Antibody Fv variants against a glycerol dehydratase reactivase subunit

The target was a Vallitalea protein of the glycerol dehydratase reactivase beta/small subunit family, or possibly one domain of it.

Target sequence: MEHRRPEIHVCYSRQNKEYVKDILAGIEEEGLFSYSYETKDCDAITSAYEASESSLLGVGISVVNSHIVLHVSNLKVGEPLLKIDIADRSSFRVFGNNAARYVKGMPFKL

The site spanned helices, loops and strands, combining an acidic stretch, a partly hydrophobic patch and an exposed arginine. The binder was an antibody Fv with a heavy chain (HC) and a light chain (LC).

Starting design: VH: QITLKESGPTLVKPTQTLTLTCTVSGFSLTDYLVHWIRQPPGKALEWLGVIDIYGLEGYNAAFMSRLTITKDNSKNQVVLTMNNMDPVDTATYYCARLTRPDGNLDYWGQGTLVTVSS VL: DIQMTQSPSSLSASVGDRVTITCKASQDIYYYLAWYQQKPGKAPKLLIYDTSNRYTGVPDRFSGSGYGTDFTFTISSLQPEDIATYFCQQSDDFSLTFGQGTKLEIK

Predicted starting complex, target first:
């Protein structure tokens, strides 16, 4: 696949596409690239883990159902790094910041 | 054989908490999501919520302040808890499994009628 | 929420008739649409998924079509055992929604 550059991967369910923009903006604010793609999978944790495995940075985000999940390829599948509810829209930008900060070894924003 | 079966009280008084248990057989809760759906007499089906293979819940916004869905994979049980029951909550309650990734409710329980009255 | 509106609400037809039920979504749901049969006092049975795919064991007189917002369910030759309520369900959003149902009766 042509997506072999260092990017955080962000997968989303079709109805959640509008919510992805703020997360991507958060990643970009921290100086990293992202790649987003649609998934039909209805399991947020599995989807985030698979996104992390496809990422050269080893970091994936899922925006699936009512959840946003940050996962990392070196963690156990059932133990994601962070998760928030999709209703918490004010946190989406910071969630993207924190995904990128994980890659850079920087402390999370609260 | 794949089965789901709802169990719990059939009569609940207003303001009480309803607890229903869905017991599954023939598949693992680590492989399939389980949904709760209800049907008031003579009315359309209403989706209540879901629990996924890792135990994350999703709820219908109209009910989320009153609902909790939990599961115990080792007991093959998914539990619906609904607080502050009202007569309008009288319905047949179903659990159903969702196929992945296609999102189809291919097996349903037989349903249990829960009546909420004084 | 995505609203699902069925037409007609009820339908009376003779054995052997072609029966058509429509379902309209309040927004684009791609092809993520299922059809169910529910007989009185019973749980729903899945008939059609992803708009047009028959579930295992479903007779080929049952079919579905559509895309986007407008969907059609057809029984090509009505049989006596097809007396039931039929309803659609979208699965494009995890917050599933159902049509109000079409009650099918034999004349």
């Amino acid at each position: 696949m042509e997506h072999r550059r260092p990017e955080i991967h962000v997968c989303y369910s079709r109805q959640n596409k509008e919510y992805v923009k703020d997360i991507l903006a958060g990643i970009e604010e921290e100086g990293l690239f992202s790649y987003s793609y649609e998934t039909k999978d209805c399991d947020a944790i599995t989807s985030a883990y698979e996104a992390s495995e496809s990422s050269l940075l080893g970091v994936g985000i899922s925006v699936v159902n009512s959840h946003i999940v940050l996962h990392v390829s070196n963690l156990k599948v059932g133990e994601p790094l962070l998760k928030i509810d999709i209703a918490d829209r004010s946190s989406f930008r910071v969630f993207g910041n924190n995904a990128a900060r994980y890659v850079k070894g920087m402390p999370f924003k609260l | 054989q794949i089965t789901l079966k709802e169990s719990g009280p059939t009569l609940v008084k207003p303001t009480q908490t309803l607890t229903l248990t869905c017991t599954v057989s023939g598949f693992s809760l680590t492989d399939y999501l389980v949904h709760w759906i209800r049907q008031p007499p003579g009315k359309a089906l209403e989706w209540l919520g879901v629990i996924d293979i890792y135990g994350l819940e999703g709820y219908n916004a109209a009910f989320m302040s009153r609902l909790t869905i939990t599961k115990d994979n080792s007991k093959n049980q998914v539990v619906l808890t609904m607080n502050n029951m009202d007569p309008v909550d009288t319905a047949t309650y179903y659990c159903a499994r969702l196929t992945r990734p296609d999102g189809n409710l291919d097996y349903w329980g037989q349903g249990t009628l829960v009546t909420v009255s004084s | 929420d995505i609203q699902m509106t069925q037409s007609p609400s009820s339908l009376s037809a003779s054995v052997g008739d072609r029966v058509t039920i429509t379902c309209k979504a309040s927004q684009d749901i791609y092809y993520y649409l299922a059809w169910y049969q529910q007989k009185p006092g019973k749980a729903p049975k899945l008939l059609i998924y992803d708009t047009s795919n028959r579930y295992t064991g479903v007779p080929d007189r049952f079919s579905g079509s559509g895309y986007g917002t407008d969907f059609t369910f057809t029984i090509s030759s009505l049989q006596p055992e097809d007396i039931a309520t039929y309803f659609c369900q979208q699965s494009d959003d995890f917050s599933l929604t159902f049509g109000q149902g079409t009650k099918l009766e034999i004349k």

Every structure and effect described here came from computational prediction, and none was measured. Numbering is sequential along each chain; binder residues carry HC or LC, and unlabelled residues are the target's.

At the start, the HC loops surrounded Asp41, Cys42 and Asp43, with CDR-H2 reaching across to Ile45, His67 and Lys83. The LC met Arg14 and Gln15, and also touched Lys40, Asn65 and Ser66. Each trial was built on the incumbent, the best design up to that point.

Trial 1 combined HC I53L in CDR-H2 with HC L98N in CDR-H3. The isoleucine had rested against Asp43 and the leucine against Cys42. The modeled complex suggested that the pair tightened binding relative to the start, and it became the incumbent. HC Leu53 stayed against Asp43 and added a backbone hydrogen bond to it, while HC Asn98 only grazed Cys42. Moving the side-chain branch away from the backbone may have allowed that bond, though neither mutation was tested alone.

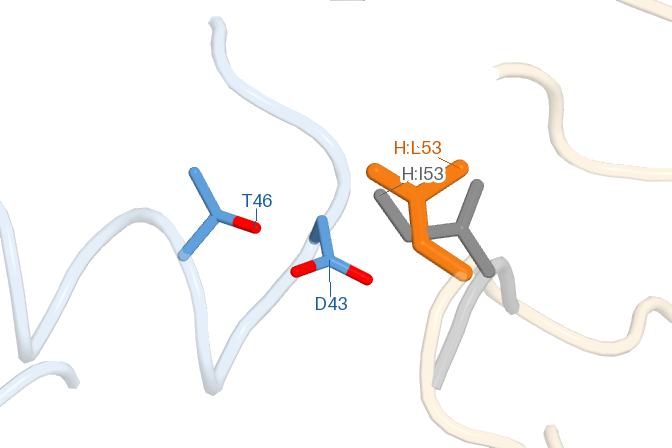
HC I53L beside Asp43 and Thr46, with the old side chain gray, the new one orange and target residues blue. In every panel, a dashed line is a polar contact in that particular model; a bond that most other predictions lack is treated as absent in the text.

Trial 2 made HC P101D in CDR-H3, where the proline had lain against Asp41. Against the incumbent, it likely won on binding by a wide margin and was carried forward. The aspartate itself only brushed Lys40, but neighboring HC Arg100 gained a backbone-to-backbone hydrogen bond with Cys42. Removing the rigid proline ring probably let the loop settle against the target's main chain.

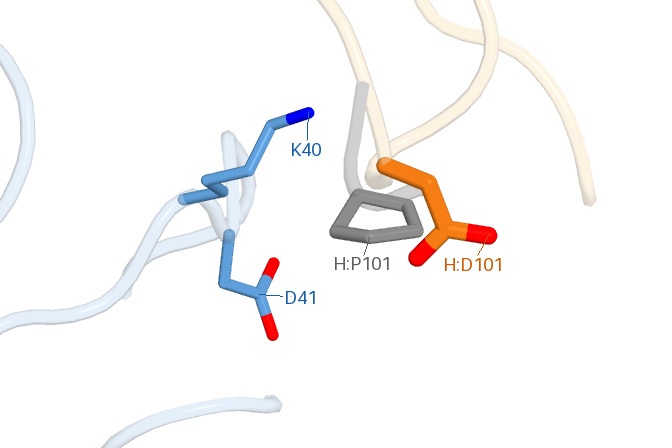
HC P101D with Lys40 and Asp41.

Trial 3 tested LC Y30R in CDR-L1, replacing a tyrosine that had packed against Arg14. With it in place, predicted binding fell sharply, and the complex could not be modeled with confidence. An aromatic ring makes a good surface for an arginine to lie on, whereas a second positive charge would plausibly repel it.

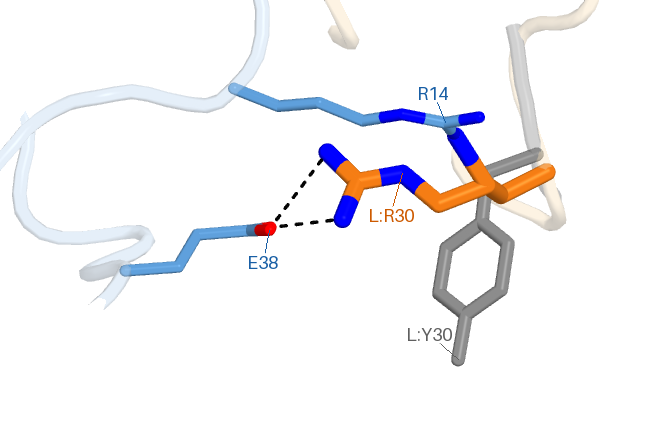
LC Y30R with Arg14 and Glu38.

Trial 4 made HC R100I in CDR-H3. In the incumbent, this arginine formed salt bridges with Asp41 and Glu50, lay against Asp41 and Thr46, and made the backbone bond to Cys42. The model suggested that the mutation loosened binding. Isoleucine kept the backbone bond and touched Asp41, Asp43 and Thr46, but the salt bridges were gone. Nonpolar contact apparently could not replace a positive charge on this acidic surface.

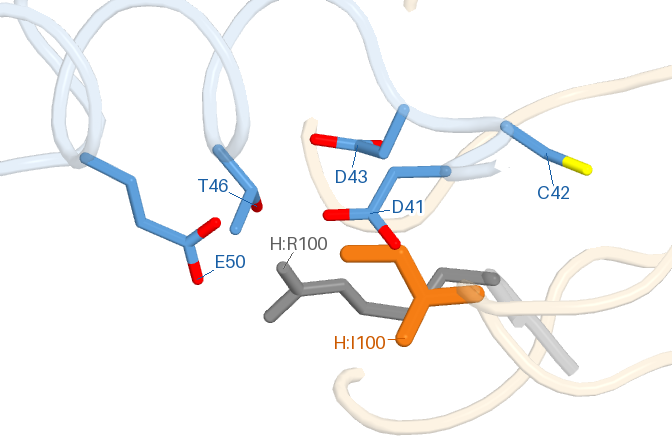
HC R100I among Asp41, Cys42, Asp43, Thr46 and Glu50.

Trial 5, HC R100G, replaced the same partner of Asp41 and Glu50 with glycine. It likely lost heavily to the incumbent on binding. Only the backbone bond to Cys42 survived at this position; HC Asp101 also came near the like-charged Asp41, and LC Asp92 lost its packing against Arg14. Comparison with isoleucine suggested that the arginine's bulk mattered as well as its charge.

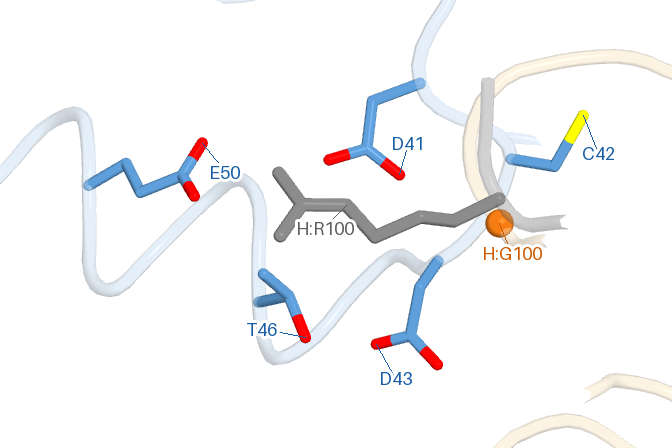
HC R100G among Asp41, Cys42, Asp43, Thr46 and Glu50.

Trial 6 introduced LC F94G in CDR-L3, where the ring had covered Asn65 and Ser66. With glycine there, expected binding dropped steeply. No reliable pose emerged, but the likely costs were a lost packing surface and a more flexible loop.

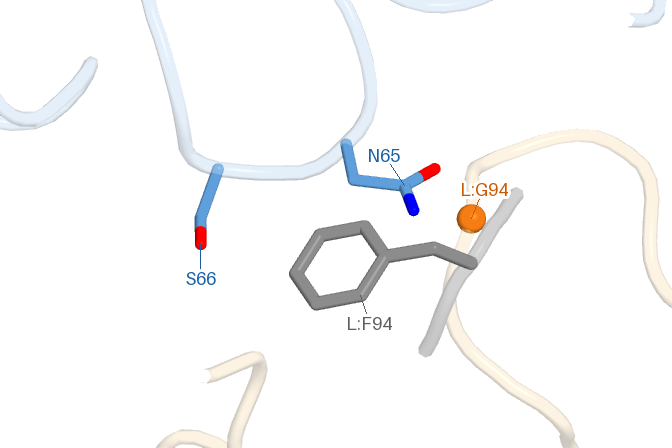
LC F94G laid onto the incumbent's pose, with Asn65 and Ser66.

Trial 7 combined HC L33M in CDR-H1 with LC Y30F and LC F94W. The original residues had contacted Cys42, Arg14, and Asn65 with Ser66, respectively. Modeling suggested much looser binding than the incumbent's and left the binder's placement uncertain. All three mutations were chemically conservative, so exact shape or the tyrosine hydroxyl may have mattered, but their effects could not be separated.

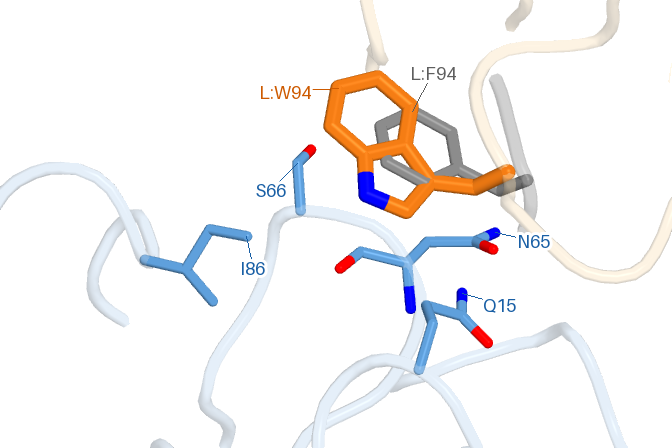
LC F94W with Gln15, Asn65, Ser66 and Ile86.

Trial 8 changed CDR-H2 with HC D52H, HC L53V and HC E57L. The aspartate had sat against Asp43 despite their shared charge, the leucine had touched and backbone-bonded to Asp43, and the glutamate had made a backbone hydrogen bond to His67. Against the incumbent, the set likely lost by a large margin. There was no dependable structure to explain why. Valine's branch beside the backbone may have been unhelpful, but either of the other mutations could have been responsible.

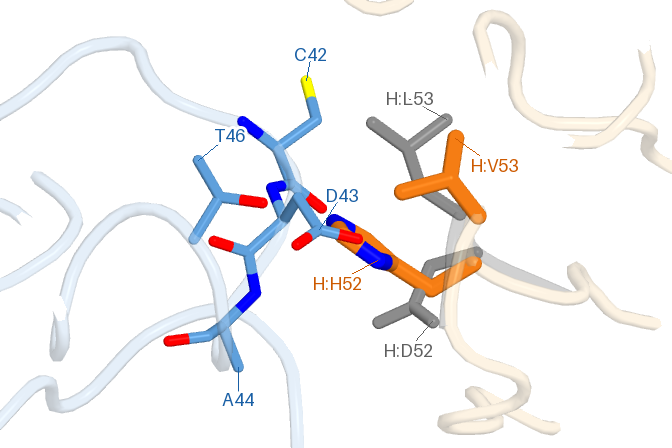
HC D52H and HC L53V laid onto the incumbent's pose, with Cys42, Asp43, Ala44 and Thr46.

Trial 9 paired HC D52L, next to Asp43, with LC D92N in CDR-L3. LC Asp92 had nestled against Arg14 and Gln15, forming a salt bridge with the first and a hydrogen bond with the second. With both mutations in place, computed binding fell far, and no contacts could be trusted. Losing the charge that paired with Arg14 was a plausible cause, though not an isolated one. As in trial 8, removing the acid beside Asp43 did not rescue the combination.

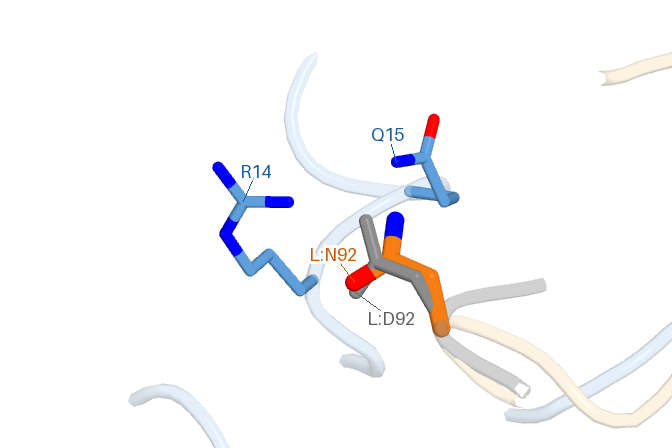
LC D92N laid onto the incumbent's pose, with Arg14 and Gln15.

Trial 10 made HC G58A, HC D101G and LC D93S. All three positions had been in only glancing contact, the first with Ser66 and His67, the second with Lys40 and the third with Gln15. The prediction pointed to much looser binding, without a well-defined complex. Such faint contacts did not explain the result; exchanging glycines may have altered the loops' shapes.

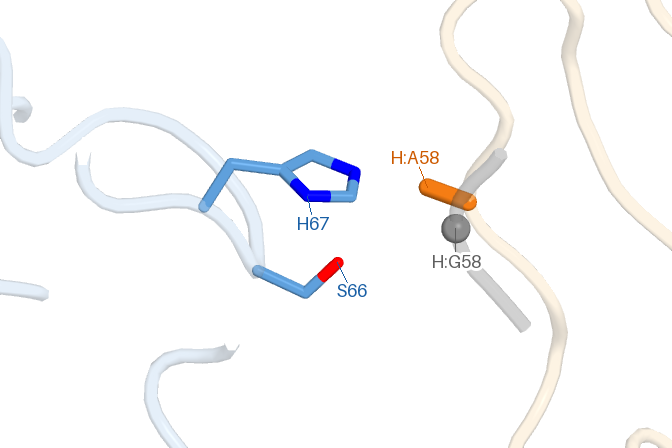
HC G58A with Ser66 and His67.

Trial 11 combined HC L53Y, HC E57Y and HC R100D. The first two positions had made backbone bonds to Asp43 and His67, and the arginine had bridged Asp41 and Glu50. This variant likely lost badly to the incumbent on binding, and its pose was unresolved. An aspartate facing those acids would be expected to repel them, and the tyrosines may have added crowding.

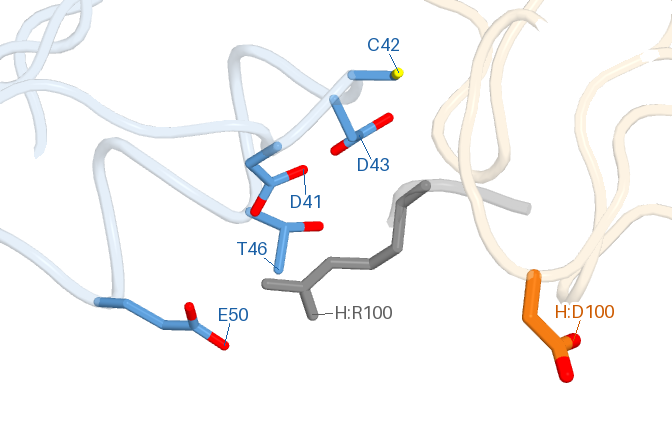
HC R100D laid onto the incumbent's pose, with Asp41, Cys42, Asp43, Thr46 and Glu50.

Trial 12 tested HC L56Y in CDR-H2, where the leucine had fitted against Ile45, His67 and Lys83. With tyrosine in place, predicted binding declined greatly. The binder could not be placed reliably, perhaps because the long, rigid ring did not fit a space that suited leucine.

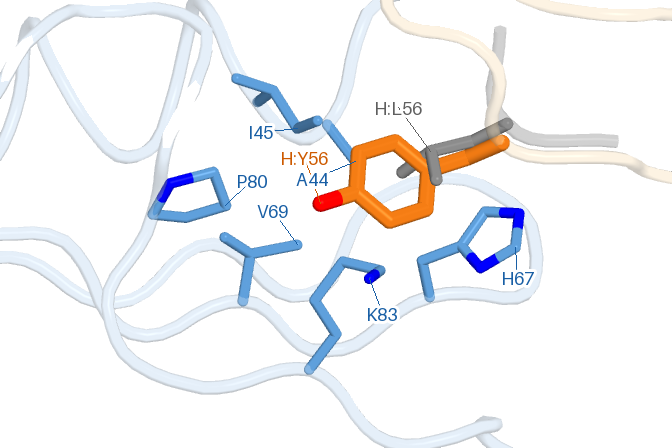
HC L56Y laid onto the incumbent's pose, with nearby residues including Ile45, His67 and Lys83.

Trial 13 tried HC L56T at the same contact with Ile45, His67 and Lys83. The modeled complex suggested looser binding than the incumbent's. Threonine still touched His67 and Lys83 and hydrogen-bonded to the lysine, but it no longer reached Ile45, and HC Glu57 lost its backbone bond to His67. The new polar contact apparently did not repay those losses.

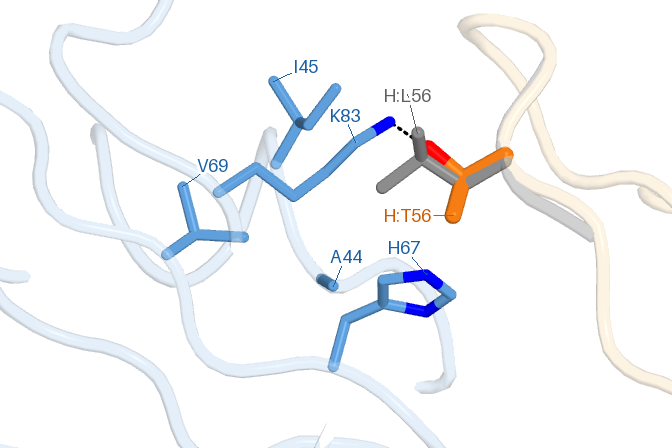
HC L56T with Ala44, Ile45, His67, Val69 and Lys83.

Trial 14 made HC L53F, replacing the leucine that lay against Asp43 and bonded to it through the backbone. Against the incumbent, it likely lost by a wide margin. Phenylalanine kept the packing but not the hydrogen bond, and HC Asp101 came close to the like-charged Asp41. The larger ring may have shifted the HC loops on the acidic stretch.

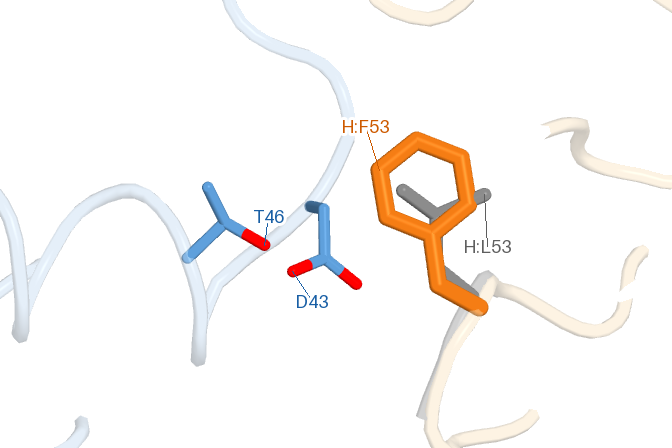
HC L53F with Asp43 and Thr46.

Trial 15 combined HC G58S in CDR-H2, LC Y32Q in CDR-L1 and LC D50Q in CDR-L2. The glycine had skimmed Ser66 and His67, and the tyrosine had leaned on Lys40. The aspartate, salt-bridged to Lys40 at the start, by now scarcely reached it. With these mutations in place, predicted binding rose, and the variant became the incumbent. HC Ser58 hydrogen-bonded to Ser66, including its backbone, and to His67. LC Gln32 only grazed Lys40, and LC Gln50 had no lasting contact. Elsewhere, LC Ile2 met Gln15, LC Asp28 gained a backbone bond to Gln15, and LC Phe94 reached Ile86. The serine's small hydroxyl plausibly suited its polar neighbors, although its share of the gain was not isolated.

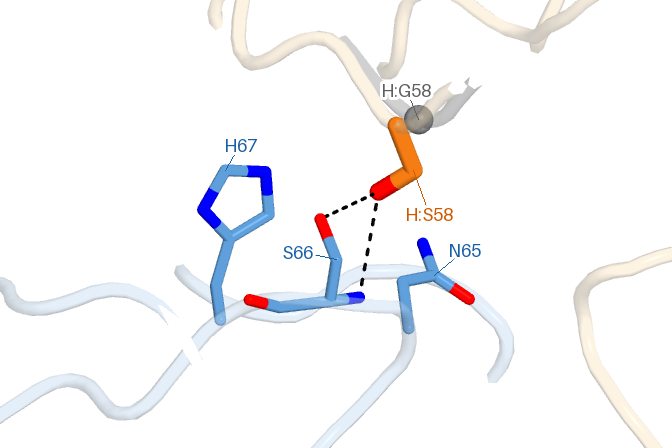
HC G58S with Asn65, Ser66 and His67.

Trial 16 made HC L33N, HC L56F and LC Y30N. The first leucine had touched Cys42, the second Ile45, His67 and Lys83, and the tyrosine Arg14. Modeling suggested far looser binding than the new incumbent's and yielded no trustworthy pose. The asparagines probably gave up packing surface, and phenylalanine may have crowded the patch where tyrosine had also fared poorly, but no single mutation could be blamed.

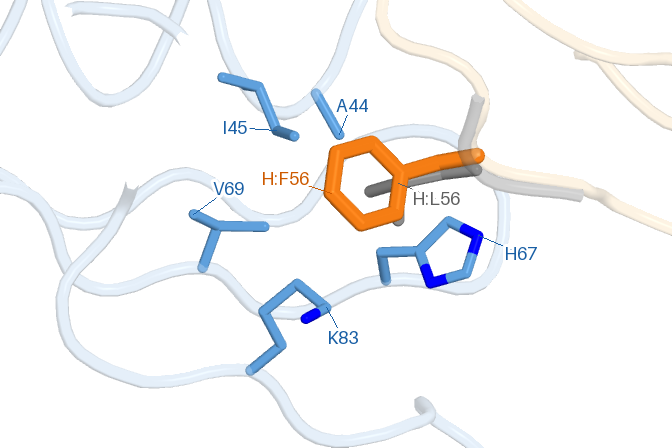
HC L56F laid onto the incumbent's pose, with Ala44, Ile45, His67, Val69 and Lys83.

The best design overall came from trial 15 and was predicted to bind far better than the start, with a confidently modeled interface. It carried I53L, G58S, L98N and P101D on the HC, and Y32Q and D50Q on the LC.

Final design: VH: QITLKESGPTLVKPTQTLTLTCTVSGFSLTDYLVHWIRQPPGKALEWLGVIDLYGLESYNAAFMSRLTITKDNSKNQVVLTMNNMDPVDTATYYCARNTRDDGNLDYWGQGTLVTVSS VL: DIQMTQSPSSLSASVGDRVTITCKASQDIYYQLAWYQQKPGKAPKLLIYQTSNRYTGVPDRFSGSGYGTDFTFTISSLQPEDIATYFCQQSDDFSLTFGQGTKLEIK

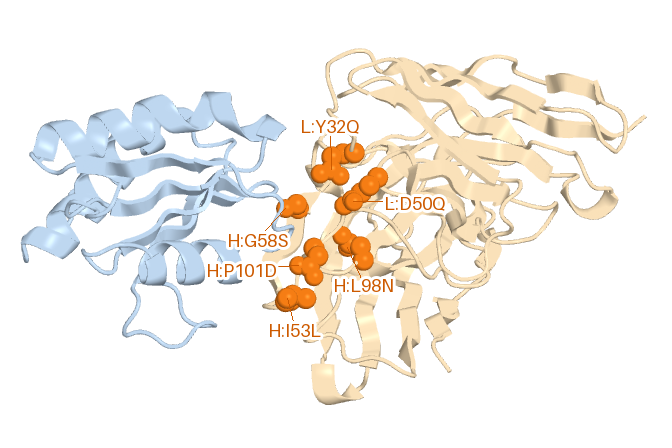
The whole final complex, with the target pale blue, the binder pale orange and side chains that differ from the start as orange spheres.

On the acidic stretch, the predictions favored a long, positive side chain at HC 100 to pair with Asp41 and Glu50, and aspartate over proline at HC 101. They favored leucine at HC 53 against Asp43 and at HC 56 against Ile45, His67 and Lys83. On the LC, they favored aromatic rings, with Tyr30 of that chain on the target's Arg14 and LC Phe94 over Asn65, Ser66 and Ile86. The best design also used HC Leu33 on Cys42, HC Ser58 bonding to Ser66 and His67, and LC Asp92 pairing with Arg14, though these positions were varied only in combinations. HC Tyr54 and LC Asp28 made steady contacts but were never varied. The predictions argued against aromatic rings at HC 53 or HC 56, a short polar residue at HC 56, losing the positive charge at HC 100, placing one at LC 30, and stripping the side chain from LC 94.